# Reshaping a minibinder against Rpo4

Our target is DNA-directed RNA polymerase subunit Rpo4, from the TACK group.

Target sequence: MSEEVGRKILGKEPISIPELKEILDSLDIPDEELPPITIKVKEYINKFSKITPEKAKSLKRKLMELDGVDEEKAVQIINILPRSTEEIKEIFYEKVILGDLPDKILNILKEEKVI

Starting binder: MSEKELRERLIIEAADRYFDRAIAKGISEEDAIAMVAAGLSLFVLTPDGSIDEDEFFRAAKLQLRRNR

Backbone model:
């Protein structure tokens, strides 16, 4: 049972970049033993992560309340923090018809003050 | 090893593999780091450790545009 959780997380369970920061900051490996790429990724995330992991988790749940927003899309929205419906439509590139979903997403982002 | 430790080590390994794949496609080192962050975020690594290249580059493309 517990082993499936690990595989699920690595295979098909997306986590937002703010949450990834939480994981990388909690590594039990000293920085001097980390691979150089991992260190550079930590630096990138620290520079460009604009919201806390807790805010990201809350926002993910709120976005997923919308019909048509699965976990992968919610995470992409959080990672990008789009400022226009056109940017949101790029996230949903594979869908032909979105209706008012981009407007609803943009409103949530504004209400949560992440944009 | 705990499940947490295994996950952390696989994340580190995946970062190297995503970076190498980006460099092989001619991506600059700076942009490749942003792409690795996006790839790790979405866990596009397959269960057998191979990289789904189409999914990786698609997921990372929007992250690169945002950084500009």
């Amino acid at each position: 049972m517990s082993e499936e959780v690990g595989r699920k997380i690595l295979g098909k369970e997306p986590i937002s970049i703010p949450e990834l920061k939480e994981i990388l900051d909690s590594l039990d490996i000293p920085d001097e033993e980390l691979p150089p790429i991992t260190i550079k990724v930590k630096e990138y995330i620290n520079k460009f992560s604009k919201i806390t992991p807790e805010k990201a988790k809350s926002l993910k749940r709120k976005l997923m309340e919308l019909d048509g927003v699965d976990e992968e899309k919610a995470v992409q929205i959080i990672n990008i923090l789009p400022r226009s419906t056109e940017e949101i439509k790029e996230i949903f590139y594979e869908k032909v018809i979105l209706g008012d979903l981009p407007d609803k997403i943009l409103n949530i982002l504004k209400e949560e003050k992440v944009i | 090893m705990s499940e947490k430790e295994l996950r952390e080590r696989l994340i580190i390994e995946a970062a190297d593999r995503y970076f190498d794949r980006a460099i092989a496609k001619g991506i600059s080192e700076e942009d490749a780091i942003a792409m690795v962050a996006a790839g790790l975020s979405l866990f596009v690594l397959t269960p057998d450790g191979s990289i789904d290249e189409d999914e990786f580059f698609r997921a990372a493309k929007l992250q690169l545009r945002r950084n500009r």

Every structure and binding effect here is computed, not measured, and reflects how a structure prediction model judges the interface.

## Helices 1 and 2 and their connecting loop

We begin with E29V, in the binder's first loop, and predicted binding is unchanged. Glu29 only grazes target Lys40, and valine finds no lasting partner, so little seems at stake. The starting design remains our reference, the best so far.

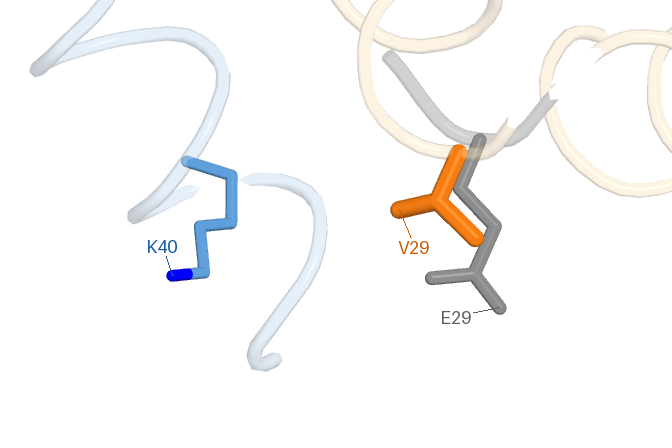
E29V near target Lys40, with the old side chain gray, the new one orange and target residues blue. These views use one predicted model apiece and draw its polar contacts as dashes; the text follows the consensus of the predictions, so the two can differ.

Next, F43L in helix 2 is predicted to be harmless. Phe43 has no consistent target contact, and the smaller leucine merely brushes target Glu13. We keep the reference.

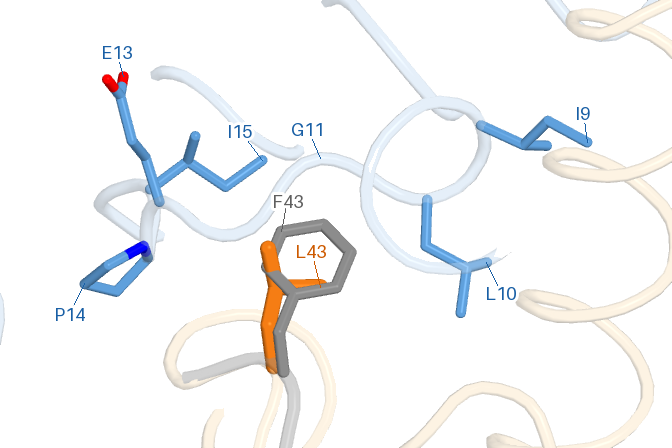
F43L with target Ile9, Glu13, Pro14 and Ile15.

With L10F in helix 1, predicted binding stays about the same. Binder Leu10 rests against the target's own Leu10, while phenylalanine loses that touch, which suggests it is dispensable here. We leave this change behind.

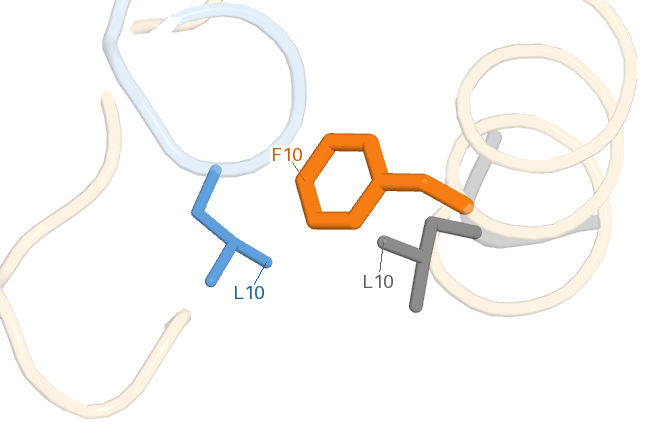
L10F beside the target's Leu10.

V36L, in helix 2, reduces predicted binding. Valine meets target Val41, and the longer leucine also reaches target Ile37. Elsewhere, binder Ile11 gains target Leu20, but binder Leu40 loses it and binder Arg7 leaves target Ile9. The extra bulk may disturb the neighbouring fit, so valine stays.

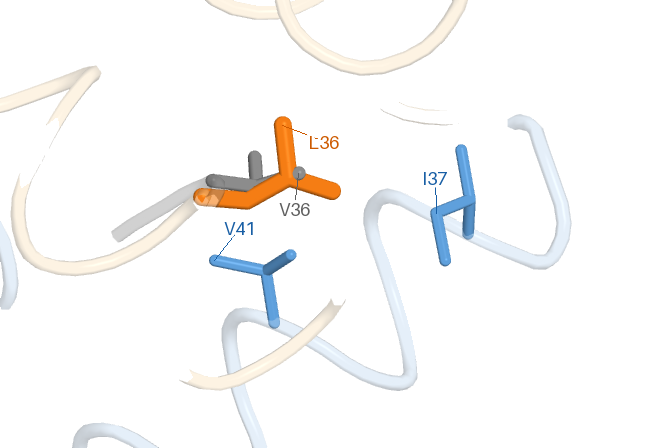
V36L with target Ile37 and Val41.

## Around helix 3

Now take E55K, in helix 3. Predicted binding is improved. Glu55 sits close to target Glu72, one negative charge beside another, whereas lysine forms a salt bridge with it. Turning repulsion into attraction is the likely explanation, and this variant becomes the reference.

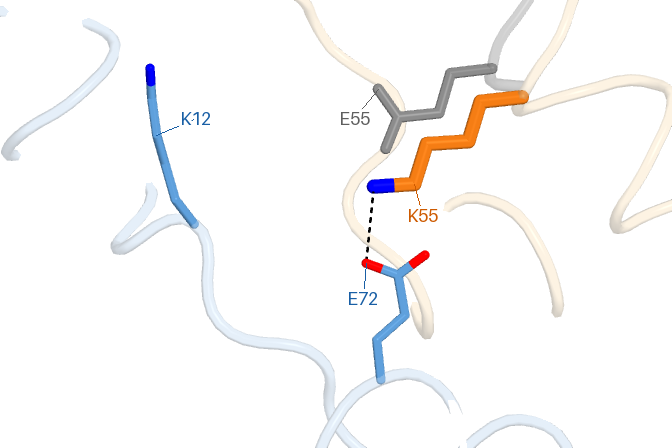
E55K with target Lys12 and Glu72.

Further along the helix, R66K leaves predicted binding unchanged. Arginine lies against target Ile80 and hydrogen-bonds to its backbone. Lysine keeps the packing without the bond, which apparently matters little in this setting. The reference retains arginine.

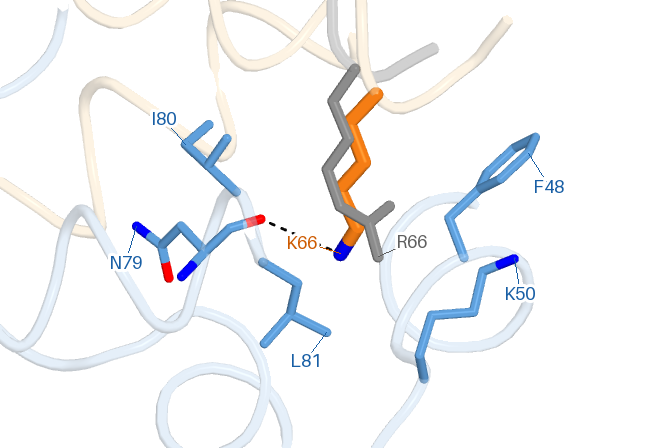
R66K with target Asn79, Ile80 and Leu81.

Pair M35Y in helix 2 with Q63L in helix 3, and we get a variant expected to be a stronger binder. Gln63 gives up a hydrogen bond to target Tyr44, and leucine settles against target Ile17 and Ile80, while binder Ile33 loses target Ile37. Neither side chain at position 35 holds a target contact. A hydrophobic match at 63 is a plausible reason, but we cannot separate the two changes. Both enter the reference.

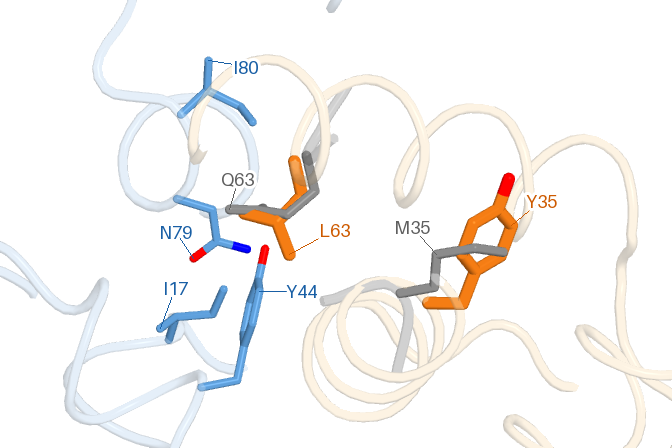
Q63L and M35Y, with target Ile17, Tyr44, Asn79 and Ile80.

## Along helix 1

Our next variant combines R7I and A22L, both in helix 1, and predicted binding is much weaker. Arg7 lies along target Ile9 and Ile23, whereas the shorter, branched isoleucine meets target Leu10. Position 22 has no stable target partner either way. New contacts appear elsewhere, but binder Phe43 loses target Lys12 and binder Asn67 loses its hydrogen bond to target Tyr44. Either change might shift how the binder sits, and we keep neither.

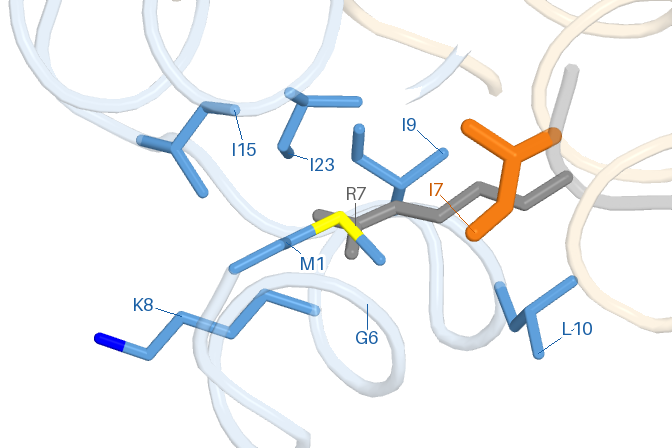
R7I with target Ile9, Leu10 and Ile23.

Near the start of that helix, E3Q makes no real difference to predicted binding. Binder Glu3 touches target Ile9 and glutamine does not, while binder Glu8 gains a hydrogen bond to the backbone of target Asp28. The reference stands.

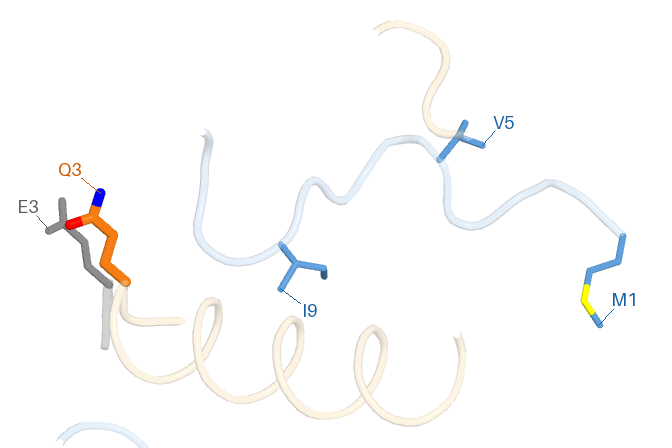
E3Q with target Met1, Val5 and Ile9.

What about reversing the charge with E3K? Predicted binding is again unchanged. Lysine trades the contact with target Ile9 for a salt bridge to the target's Glu3, and its neighbours gain contacts too. Perhaps a bridge so near the target's chain end is too exposed or mobile to count. Glutamate stays.

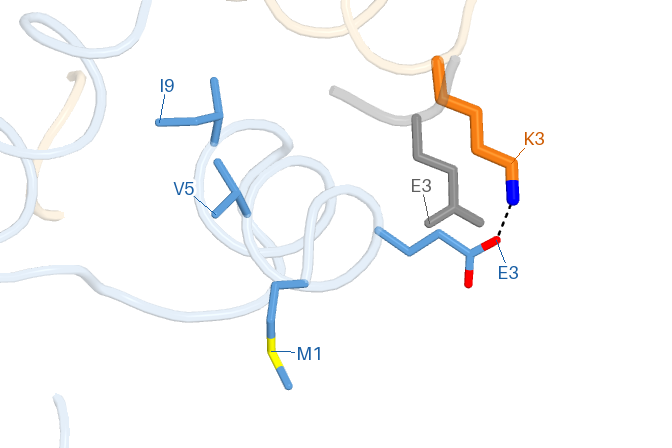
E3K with target Glu3, Val5 and Ile9.

## The second loop and the helical faces

L45F, in the loop after helix 2, is predicted to be helpful. Leucine has no regular partner, but phenylalanine reaches target Ile15 and Ile23. The larger ring probably covers hydrophobic surface that leucine misses. Binder Leu40 also gains target Val41, although binder Leu42 and Phe43 lose target Val75 and Lys12, respectively. This is our new reference.

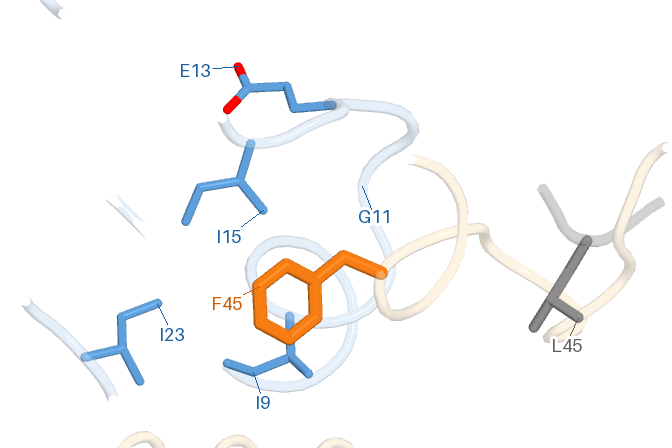
L45F with target Ile9, Glu13, Ile15 and Ile23, the old binder laid onto the new pose.

Now four changes arrive together: F19Y in helix 1, A37V and L40I in helix 2, and R66K in helix 3. Predicted binding is stronger. Tyr19 preserves the contact with target Ile37. Val37 keeps alanine's partners, target Tyr44 and Ile45, and adds target Ile17. Ile40 holds target Leu20 but releases Val41.

Lys66 moves its hydrogen bond from the backbone of target Ile80 to that of Leu81 and forms a salt bridge with target Glu87, though it remains near the target's positive Arg83. Target Glu13 also gains a salt bridge with binder Arg7 and a backbone hydrogen bond with binder Phe45. Fuller packing and better charge pairing may both contribute, but no single change earns the credit, and R66K alone was neutral earlier. All four join the reference.

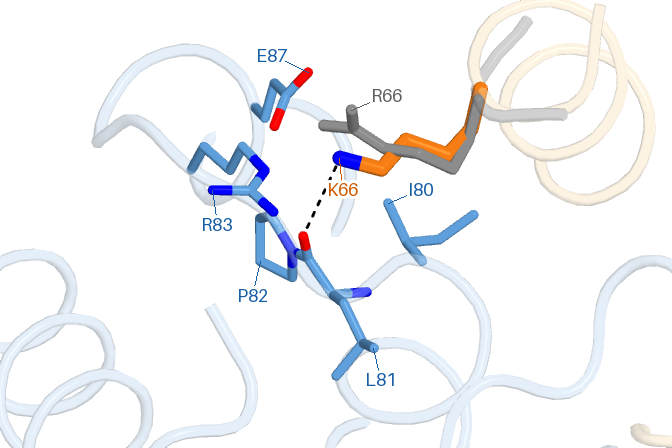
R66K with target Ile80, Leu81, Arg83 and Glu87.

## Helix 1, the loops and the tip of helix 2

Here we combine R7H and D16G in helix 1, T46S in the second loop and N67L in the tail. Predicted binding is sharply reduced. His7 loses arginine's salt bridge to target Glu13 and only skims target Ile23. Gly16 drops aspartate's faint contacts with target Pro35 and Ile37, and Ser46 lacks threonine's contact with target Lys12. Leu67 lies against target Tyr44 and Phe48 but cannot make asparagine's hydrogen bond to that tyrosine. Lost polar pairing could be responsible, as could glycine loosening the helix. We discard the set.

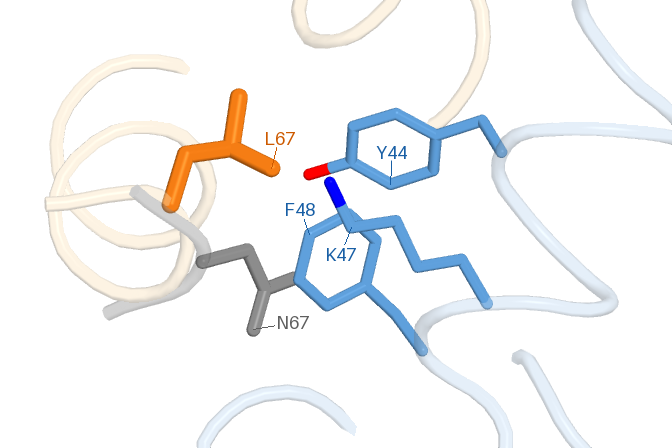
N67L with target Tyr44, Lys47 and Phe48.

With K4H, early in helix 1, the variant is expected to be a weaker binder. Lysine lightly brushes target Ser26 and Asp28, while histidine sits against Ser26. Binder Leu10 and Phe45 both lose target Ile9, and binder Glu13 approaches the like-charged target Glu3. These indirect shifts may explain more than the local contacts do. We keep lysine.

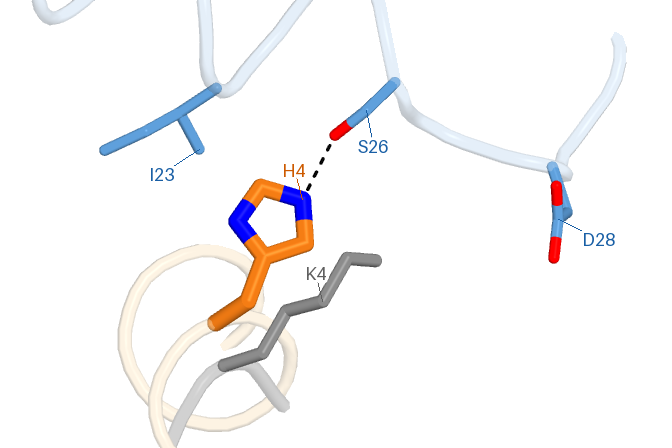
K4H with target Ile23, Ser26 and Asp28.

Another variant brings S41R in helix 2, P47E in the second loop, L62M in helix 3 and N67L in the tail. Its predicted binding is far weaker. Arg41 keeps the backbone-to-backbone bond with target Ile15, but replaces serine's side-chain hydrogen bonds to target Ile15 and Asn79 with packing against target Ile17 and Asn79. Glu47 exchanges proline's fit against target Ile9, Gly11 and Lys12 for a salt bridge to that lysine.

Met62 adds target Ile91 to leucine's partners, target Ile80 and Glu90, and Leu67 again forfeits the bond to target Tyr44. Binder Phe45 also loses target Ile9 and its backbone bond to target Glu13. Disruption around the second loop is a reasonable guess, though no change is isolated. None is kept.

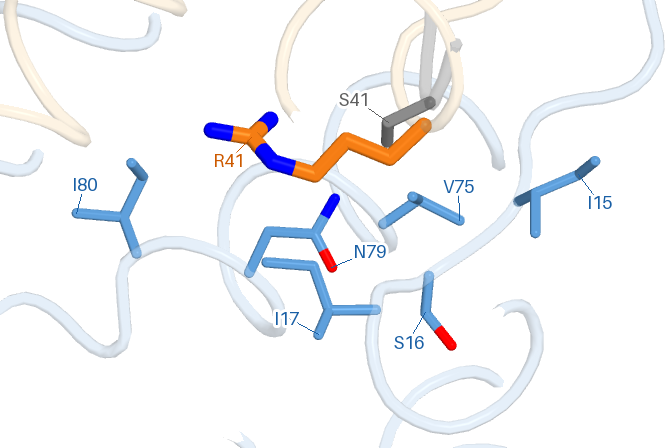
S41R with target Ile15, Ile17 and Asn79.

L42F, in helix 2, is predicted to be harmful. Leucine contacts target Gln76, and phenylalanine adds target Pro14, Glu72 and Val75. However, binder Phe45 and Lys66 lose their hydrogen bonds to the target backbone, and binder Leu10 leaves target Ile9. The ring may wedge the surfaces apart, and leucine stays.

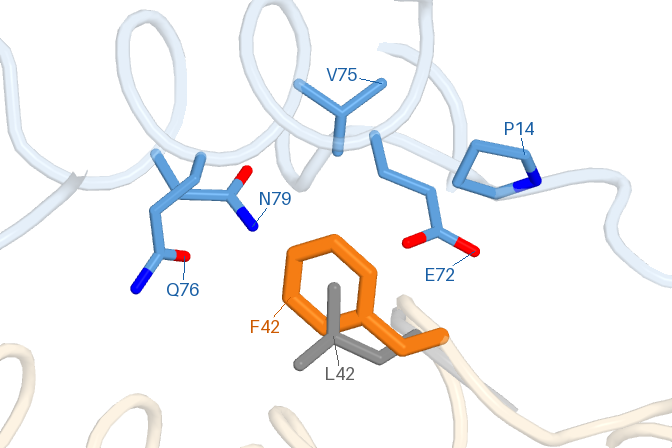
L42F with target Pro14, Glu72, Val75 and Gln76.

## The whole interface

The best design overall carries F19Y, M35Y, A37V, L40I, L45F, E55K, Q63L and R66K. Its predicted binding is far stronger than the starting design's, and its interface is modelled with confidence.

Final binder: MSEKELRERLIIEAADRYYDRAIAKGISEEDAIAYVVAGISLFVFTPDGSIDEDKFFRAAKLLLRKNR

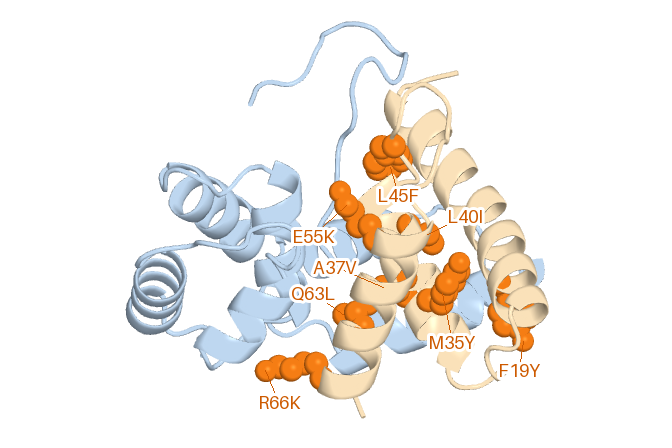
The final complex, with the target pale blue, the binder pale orange and side chains that differ from the start as orange spheres.

So what does Rpo4 want? The predictions favor a hydrophobic centre of moderately sized side chains: binder Val36, Val37, Ile40 and Leu63 against target Ile17, Leu20, Val41, Tyr44, Ile45 and Ile80. Support for positions 37, 40 and 63 comes only from combined changes. The clearest individual preferences are an aromatic ring at binder position 45, beside target Ile15, and a positive charge at 55, facing target Glu72.

Around that centre, the favored design keeps polar links from binder to target: Ser41 to Ile15 and Asn79, Arg7 to Glu13, Lys66 to Glu87, and Asn67 to Tyr44. Their separate contributions remain uncertain.

The predictions argue against extra bulk at binder positions 36 and 42 and histidine at 4, and they suggest caution in replacing Arg7, Ser41, Pro47 or Asn67. A new contact seems most useful when the surrounding fit survives it.